The target is the HTH-type transcriptional repressor SmtB from Neisseriaceae: MLKTAPILQPTPTLNETAQLFKALSNPQRLAILLDLNDDVRSLKELAESTGQPPTQLATHLEKLRQMGIVDHTRFMRILQYRIISPTVLSVLKTLQPENKIVA

Our starting binder is a nanobody, with residues numbered sequentially along the chain: QVQLQESGGGSVQPGGSLTLSCAASGYTASIVLMGWFRQAPGKENEGVAAIKIRSGSTTYADSVKGRFTISRDNAKDTVYLRMNSLKPEDTAIYYCASVTPYRGTGSGFDYWGQGTQVTVSS

Predicted complex (target, then binder):
């Protein structure tokens, strides 16, 4: 793994890029990703913030996990979801309103 | 690469207090969740408390709720666990752990400290 001097923009293949846009084109999945861009969240927290039914959220989260975009960490029997794709994080940063996080 | 270093462990009598610290170094801007785990002799590792770095939202194990407080220093990459009303059952090695957004080798906490011993006995 190239860690000491990373190329900060590994180029995805054309197919990987197309699949990324396909994943992001669904408004319900995009809402989930925007929430996860702010913080790690449980399924319950995502249901509260997005207004989506939990069964629908679970389906979207599994699709995003299979695509390598999100993953979860279990803490005290509760799954905490997060975005793991650097490319998706970069895209979401571009899509944010002018208001950006203080970091 | 993130490195975590715990400190603040020690021995206290029942009812006493300790504050643990976890200092993060390295590529810390990517950390999204930090937490404390503990392992008592002969027992499995268990989650104690966690804090979401961006929002400050906290989660606690039922066994420590009301007695322990997790917090973070906004100016530093440091998380604290203030432990009050300590009981002999709290005796354990306490580990700090963190989560980053980038994919690691598994789905758990990605980086772990070496642990600090807390002993509660009369």
């Amino acid at each position: 793994m190239l860690k000491t001097a990373p190329i900060l923009q590994p180029t995805p293949t054309l197919n990987e890029t197309a699949q990324l846009f396909k994943a992001l084109s669904n408004p319900q999945r995009l809402a989930i990703l925007l929430d996860l861009n702010d913080d790690v969240r449980s399924l319950k927290e995502l249901a509260e913030s997005t207004g989506q039914p939990p069964t629908q959220l679970a389906t979207h989260l599994e699709k995003l996990r299979q695509m390598g975009i999100v993953d979860h960490t279990r803490f005290m029997r509760i799954l905490q979801y997060r975005i793991i794709s650097p490319t998706v994080l970069s895209v979401l940063k571009t899509l944010q309103p002018e208001n950006k996080i203080v970091a | 690469q993130v490195q975590l270093q715990e400190s603040g462990g020690g021995s206290v009598q029942p009812g006493g207090s300790l504050t643990l610290s976890c200092a993060a170094s390295g590529y810390t801007a990517s950390i999204v969740l930090m937490g404390w785990f503990r392992q008592a002799p002969g027992k499995e590792n268990e989650g104690v408390a966690a804090i979401k770095i961006r929002s400050g939202s906290t989660t606690y194990a039922d066994s420590v709720k009301g007695r322990f407080t997790i917090s973070r220093d906004n100016a530093k990459d440091t998380v604290y666990l203030r432990m009050n009303s300590l009981k002999p059952e709290d005796t354990a090695i306490y580990y700090c752990a963190s989560v980053t957004p980038y994919r690691g080798t598994g789905s758990g906490f990605d980086y772990w400290g070496q642990g600090t011993q807390v002993t509660v006995s009369s």

The site spans the target's strands around Thr73, Phe75 and Arg82, a loop holding Asp39 and Val40, and nearby helical residues. The binder's CDR1 and CDR2 meet that loop, CDR3 lies against the strands, and framework residue Phe37 rests on the target's Phe75. Every structure and outcome here is computed, with the interface assessed from predictions rather than experiments.

We begin with isoleucine in place of Arg54 in CDR2 and threonine in place of Ser107 in CDR3. If I had to sum up the prediction in a word, it'd be worse. Arg54 donates a hydrogen bond to the backbone of the target's Asn37, which isoleucine's side chain cannot do, and Ser107 only grazes the target's strand. The variant has no reliable placement, so the cause is unclear. We keep the starting design.

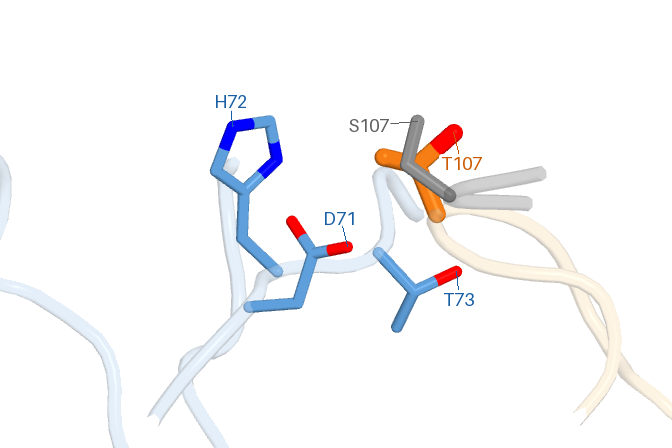
Threonine in place of Ser107 near the target's Asp71, His72 and Thr73, with the old side chain gray, the new one orange and target residues blue. Throughout, dashed lines are the polar contacts of just the one model drawn; the description keeps to bonds found in a majority of the models.

Next comes tyrosine in place of both Lys52 in CDR2 and Thr100 in CDR3. According to the structural model, this greatly decreases binding. Lys52 lies against the target's Asp39 and Val40, hydrogen-bonds to the Val40 backbone and forms a salt bridge with Glu45. Thr100 bonds through its backbone to the target's Arg82. Losing lysine's charge is a plausible cause, but the new pose is uncertain, and we drop both substitutions.

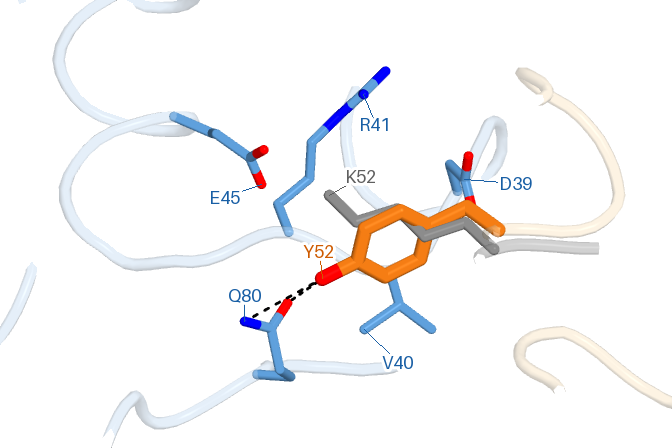
Tyrosine in place of Lys52, with the target's Asp39, Val40 and Glu45.

Under tryptophan in place of Pro101 and phenylalanine in place of Arg103, both in CDR3, predicted binding is essentially unaffected. Tryptophan takes over proline's contact with the target's Leu89, while phenylalanine loses arginine's contact with Ile84. Larger rings bring no net benefit here, and neither is kept.

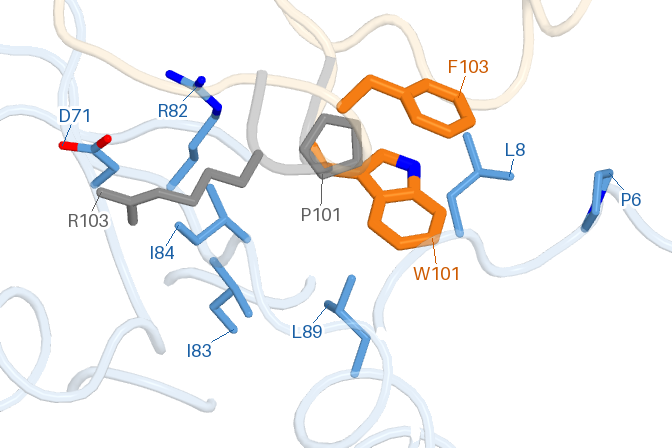
Tryptophan in place of Pro101 and phenylalanine in place of Arg103, with the target's Arg82, Ile84 and Leu89.

Now take arginine in place of Lys52 and glutamine in place of Phe109 in CDR3. In a word, the prediction is worse. Arginine preserves the positive charge, but glutamine removes a ring that nestles against the target's Thr73 and Phe75. I suspect the lost ring, though the model offers no dependable pose to check, and we discard the pair.

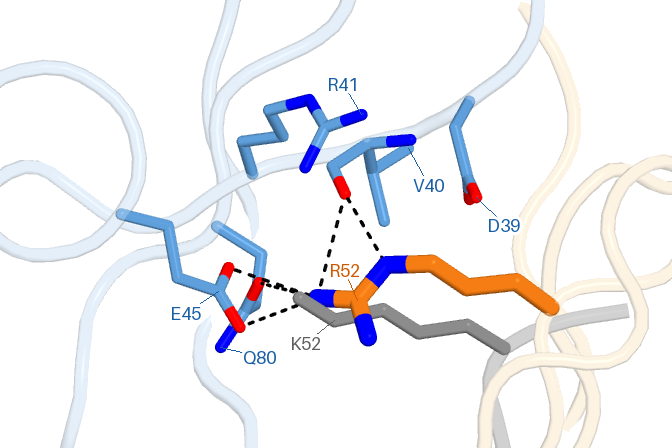
Arginine in place of Lys52, with the target's Asp39, Val40 and Glu45.

The next step combines arginine in place of Lys52, glutamate in place of Thr100 and tryptophan in place of Tyr102 in CDR3. The model says binding decreases. Tyr102 ordinarily leans on the target's Pro86, and Thr100 bonds to its Arg82. With the complex now poorly defined, we can't tell what becomes of those contacts, and we keep nothing.

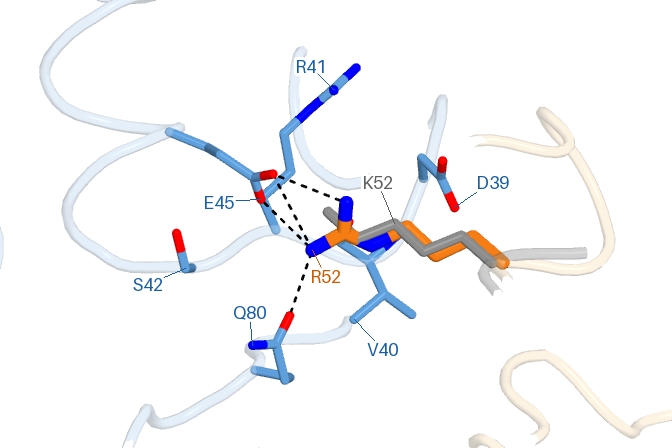
Arginine in place of Lys52, near the target's Asp39, Arg41 and Glu45.

With arginine in place of Lys52 and glutamate in place of both Val99 and Ser107 in CDR3, predicted binding is far worse. Val99 fits against the target's Thr73 and Arg82, and a charged group may be costly to bury there. Again the pose is unresolved, and the starting design stands.

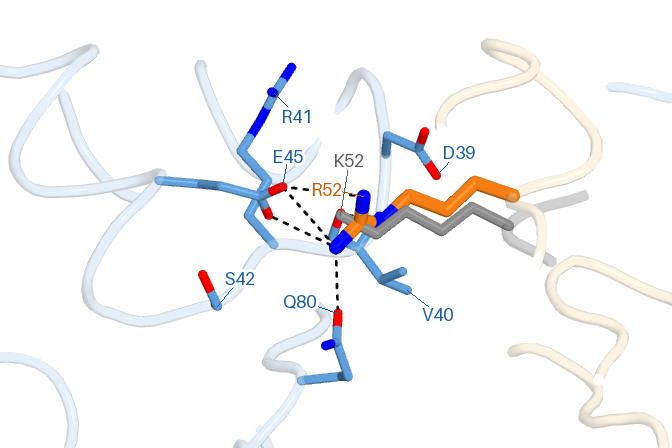
Arginine in place of Lys52, beside the target's Val40, Glu45 and Gln80.

If I had to sum up methionine in place of Leu33 in CDR1, together with glutamate in place of Ser107, I'd call the prediction neutral. Leu33 has no consistent partner, whereas the flexible methionine reaches the target's Gln80, as does the binder's Lys52. Glu107 only brushes the target's His72 and Arg74, and Arg103 loses the target's Ile84. The gains and loss may offset each other, and we pass on both.

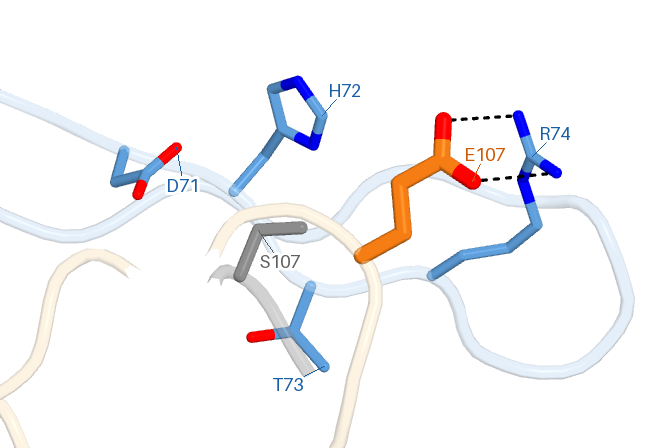
Glutamate in place of Ser107, with the target's Asp71, His72, Thr73 and Arg74.

According to the model, arginine in place of Lys52 with glutamate in place of Ser107 leaves binding about the same. Arg52 retains the salt bridge to the target's Glu45 and trades Val40 for a hydrogen bond to Gln80. Glu107 pairs with the target's Arg74 through both backbone and charge, while Arg103 exchanges the target's Ile84 for a backbone bond to Arg82.

We don't keep this pair, but it teaches us something. The earlier, far worse variant differs from it only by glutamate in place of Val99, so in this background that substitution accounts for the drop.

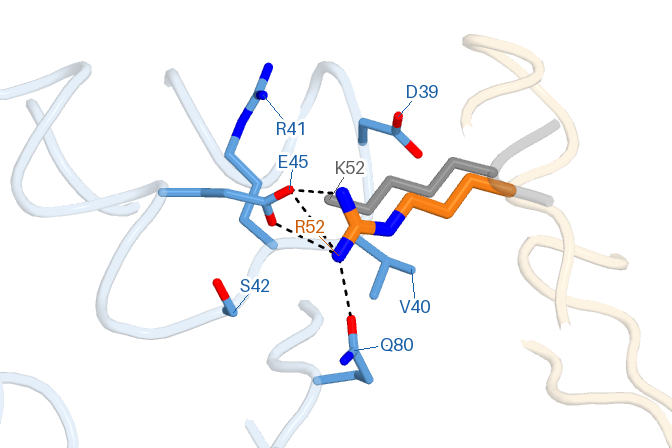
Arginine in place of Lys52, with the target's Asp39, Glu45 and Gln80.

Under lysine in place of Arg54, histidine in place of Tyr102 and glutamine in place of Gly106 in CDR3, computed binding is much the same. Lysine preserves the bond to the backbone of the target's Asn37. His102 gives up the target's Pro86 and bonds through its backbone to Arg82. Gly106 is only marginally near the target's Asp71, and glutamine finds no lasting partner. None is adopted.

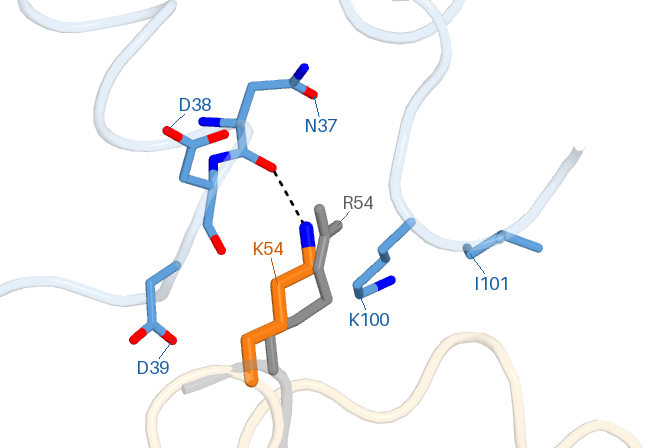
Lysine in place of Arg54, with the target's Asn37, Asp38 and Asp39.

Now consider glycine in place of Ser55 in CDR2 and asparagine in place of Gly108 in CDR3. My word for this prediction is neutral. Glycine's backbone maintains serine's hydrogen bond to the target's Asp39, so the hydroxyl seems dispensable. Position 108 skims the target's Thr73 either way, and we leave both as they were.

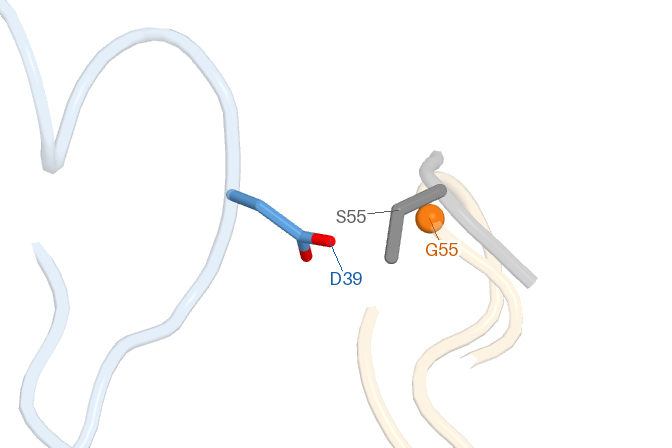
Glycine in place of Ser55, beside the target's Asp39.

In CDR1, we try phenylalanine in place of Tyr27 and alanine in place of Val32. The model leaves binding roughly unchanged. Neither ring at 27 engages the target consistently. Alanine loosens valine's contact with the target's Val40, while the binder's Gly108 gains a backbone bond to Thr73. A smaller nonpolar residue seems tolerable at 32, but we stay with the original.

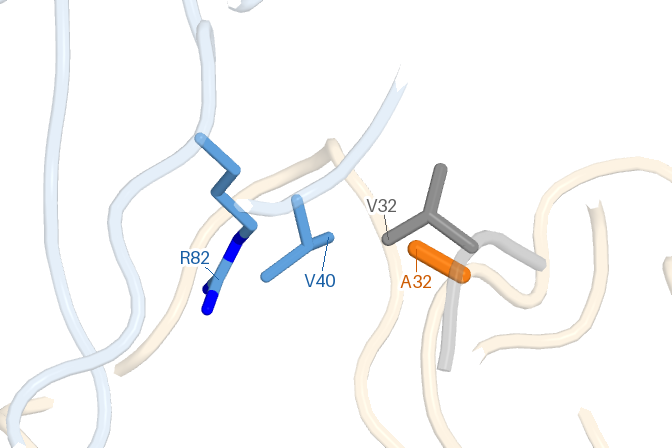
Alanine in place of Val32, with the target's Val40 and Arg82.

Under alanine in place of Arg54, glutamine in place of Thr100 and aspartate in place of Ser107, predicted binding is about level. Alanine loses the bond to the target's Asn37, which suggests that bond is optional. Gln100 preserves the backbone bond to the target's Arg82, and Asp107 finds no stable partner. The target's Thr73 gains a bond from Gly108 but loses contact with Phe109. We carry none forward.

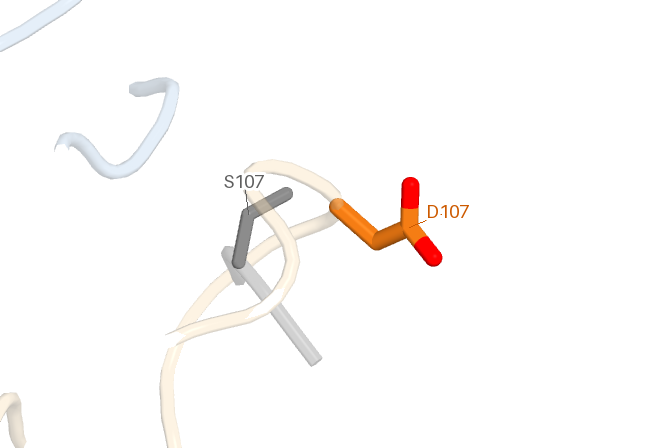
Aspartate in place of Ser107, with the old binder laid onto the new pose and no target residue close enough to draw.

Within CDR3, we next put leucine in place of Arg103, glycine in place of Ser107 and histidine in place of Asp110. In a word, the prediction is better. Leu103 trades contact with the target's Ile84 for a backbone bond to Arg82, and His110 hydrogen-bonds to that same arginine, which aspartate hardly reached. Gly107 pairs backbone to backbone with the target's Arg74, perhaps helped by glycine's flexibility. The credit belongs to the set, and this becomes the best design so far.

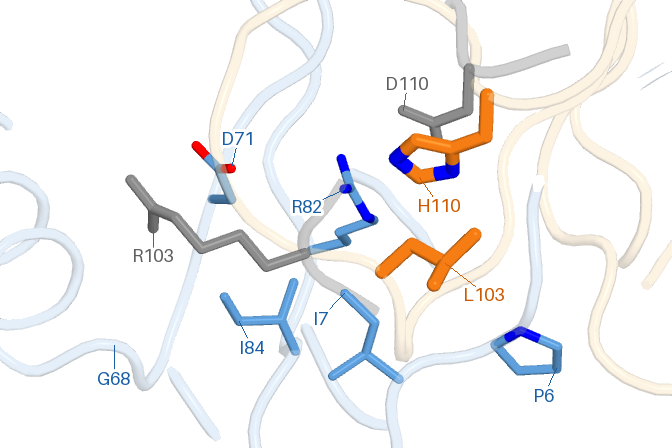
Leucine in place of Arg103 and histidine in place of Asp110, with the target's Asp71, Arg82 and Ile84.

Building on that, we put glutamate in place of Val32 and lysine in place of Arg54. According to the model, binding decreases. Glu32 still lies against the target's Val40, while Lys54 loses the bond to Asn37. Since earlier variants tolerated both lysine at 54 and the loss of that bond, the likelier problem is a charge against nonpolar Val40. We drop both.

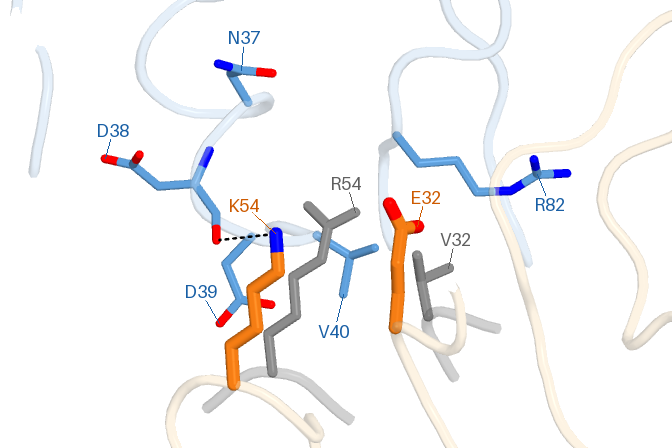
Lysine in place of Arg54 and glutamate in place of Val32, with the target's Asn37, Asp39 and Val40.

With threonine in place of Val32, glycine in place of Phe109 and isoleucine in place of Tyr111 in CDR3, predicted binding is worse. Threonine brings a hydroxyl toward the target's Val40, and glycine removes the ring from its Thr73 and Phe75. Tyr111 only grazes the target's Thr4. No trustworthy pose emerges, but this is another setback involving Phe109, and we discard the set.

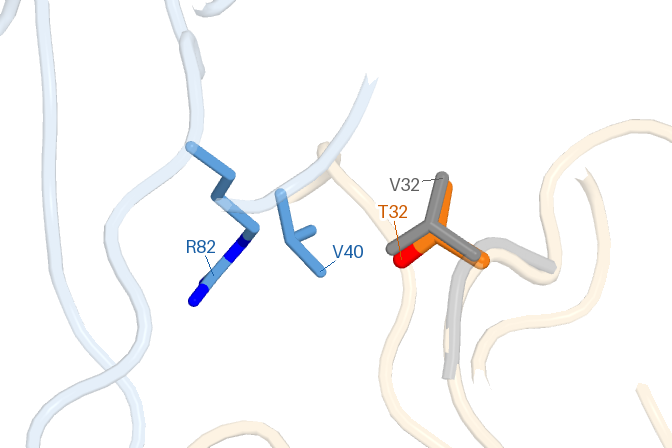
Threonine in place of Val32 near the target's Val40 and Arg82, with the variant laid onto the earlier design's pose.

If I had to sum up glutamate in place of Pro101 and histidine in place of Tyr102, the prediction would be better. In the best design so far, Pro101 only skims the target. Glu101 rests against the target's Leu89 and makes a backbone bond to Arg82, perhaps because removing proline frees the loop. His102 retains tyrosine's contact with the target's Leu89 but loses Pro86. The binder's Arg54 and Thr100 also lose their hydrogen bonds, so the contacts only partly explain the gain. We keep both substitutions.

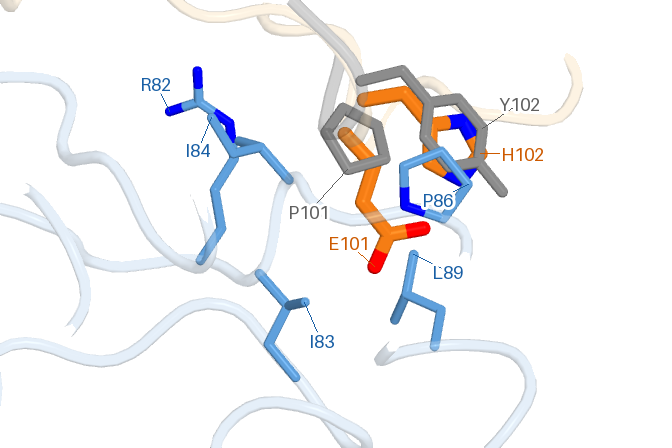
Histidine in place of Tyr102 and glutamate in place of Pro101, with the target's Arg82, Pro86 and Leu89.

Next is tyrosine in place of Lys52, with asparagine in place of Gly104 in CDR3. The structural model has binding decreasing sharply. Gly104 makes only glancing contacts, whereas Lys52 holds the salt bridge to the target's Glu45. The pose is uncertain, but both variants with tyrosine at 52 fare far worse, which points toward the lost charge or the bulky ring. We keep neither substitution.

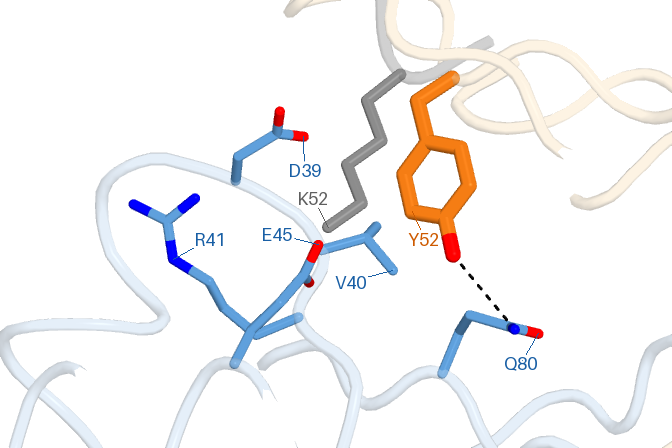
Tyrosine in place of Lys52, with the target's Asp39, Val40, Glu45 and Gln80.

Under arginine in place of Gly104 and serine in place of Thr105, both in CDR3, predicted binding is better. Arginine's long side chain lies against the target's Ile84, which glycine hardly reached. Serine retains threonine's backbone bond to the target's Asp71 and adds hydrogen bonds to Thr73 and the His72 backbone, perhaps because it fits closer without the methyl group. His102 loses the target's Leu89. We keep the pair, without knowing which contributes more.

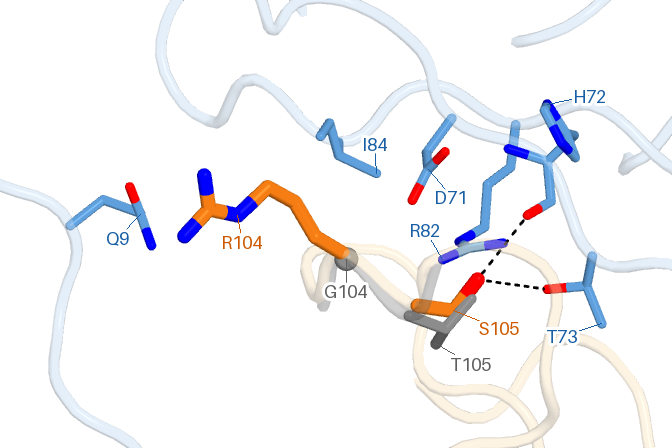
Serine in place of Thr105 and arginine in place of Gly104, with the target's Asp71, His72, Thr73 and Ile84.

That gives the best design overall, with a confidently modelled interface and far better predicted binding than the start. Its substitutions, all in CDR3, are Glu101, His102, Leu103, Arg104, Ser105, Gly107 and His110.

Here is its sequence: QVQLQESGGGSVQPGGSLTLSCAASGYTASIVLMGWFRQAPGKENEGVAAIKIRSGSTTYADSVKGRFTISRDNAKDTVYLRMNSLKPEDTAIYYCASVTEHLRSGGGFHYWGQGTQVTVSS

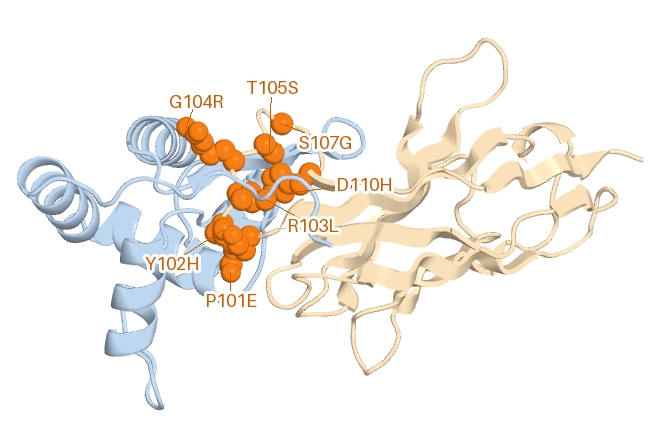
The whole final complex, with the target pale blue, the binder pale orange and side chains that differ from the start as orange spheres.

So what does this target want? The predictions favor a positive side chain at binder position 52, facing the target's Glu45, and a small nonpolar one at 32, against Val40. They favor valine at 99 and phenylalanine at 109 on the target's strands, with the binder's Phe37, Ala50 and Thr59 also gathered around the target's Phe75.

They also favor a CDR3 that hydrogen-bonds closely along those strands. Small residues at 105 and 107 meet the target's stretch from Asp71 to Arg74, while His110 and the backbone at 101 and 103 engage its Arg82. Long side chains at 101 and 104 cover the target's Leu89 and Ile84.

They argue against glutamate at 99 and, less directly because other substitutions came along, against tyrosine at 52, glutamate at 32 and removing the ring at 109.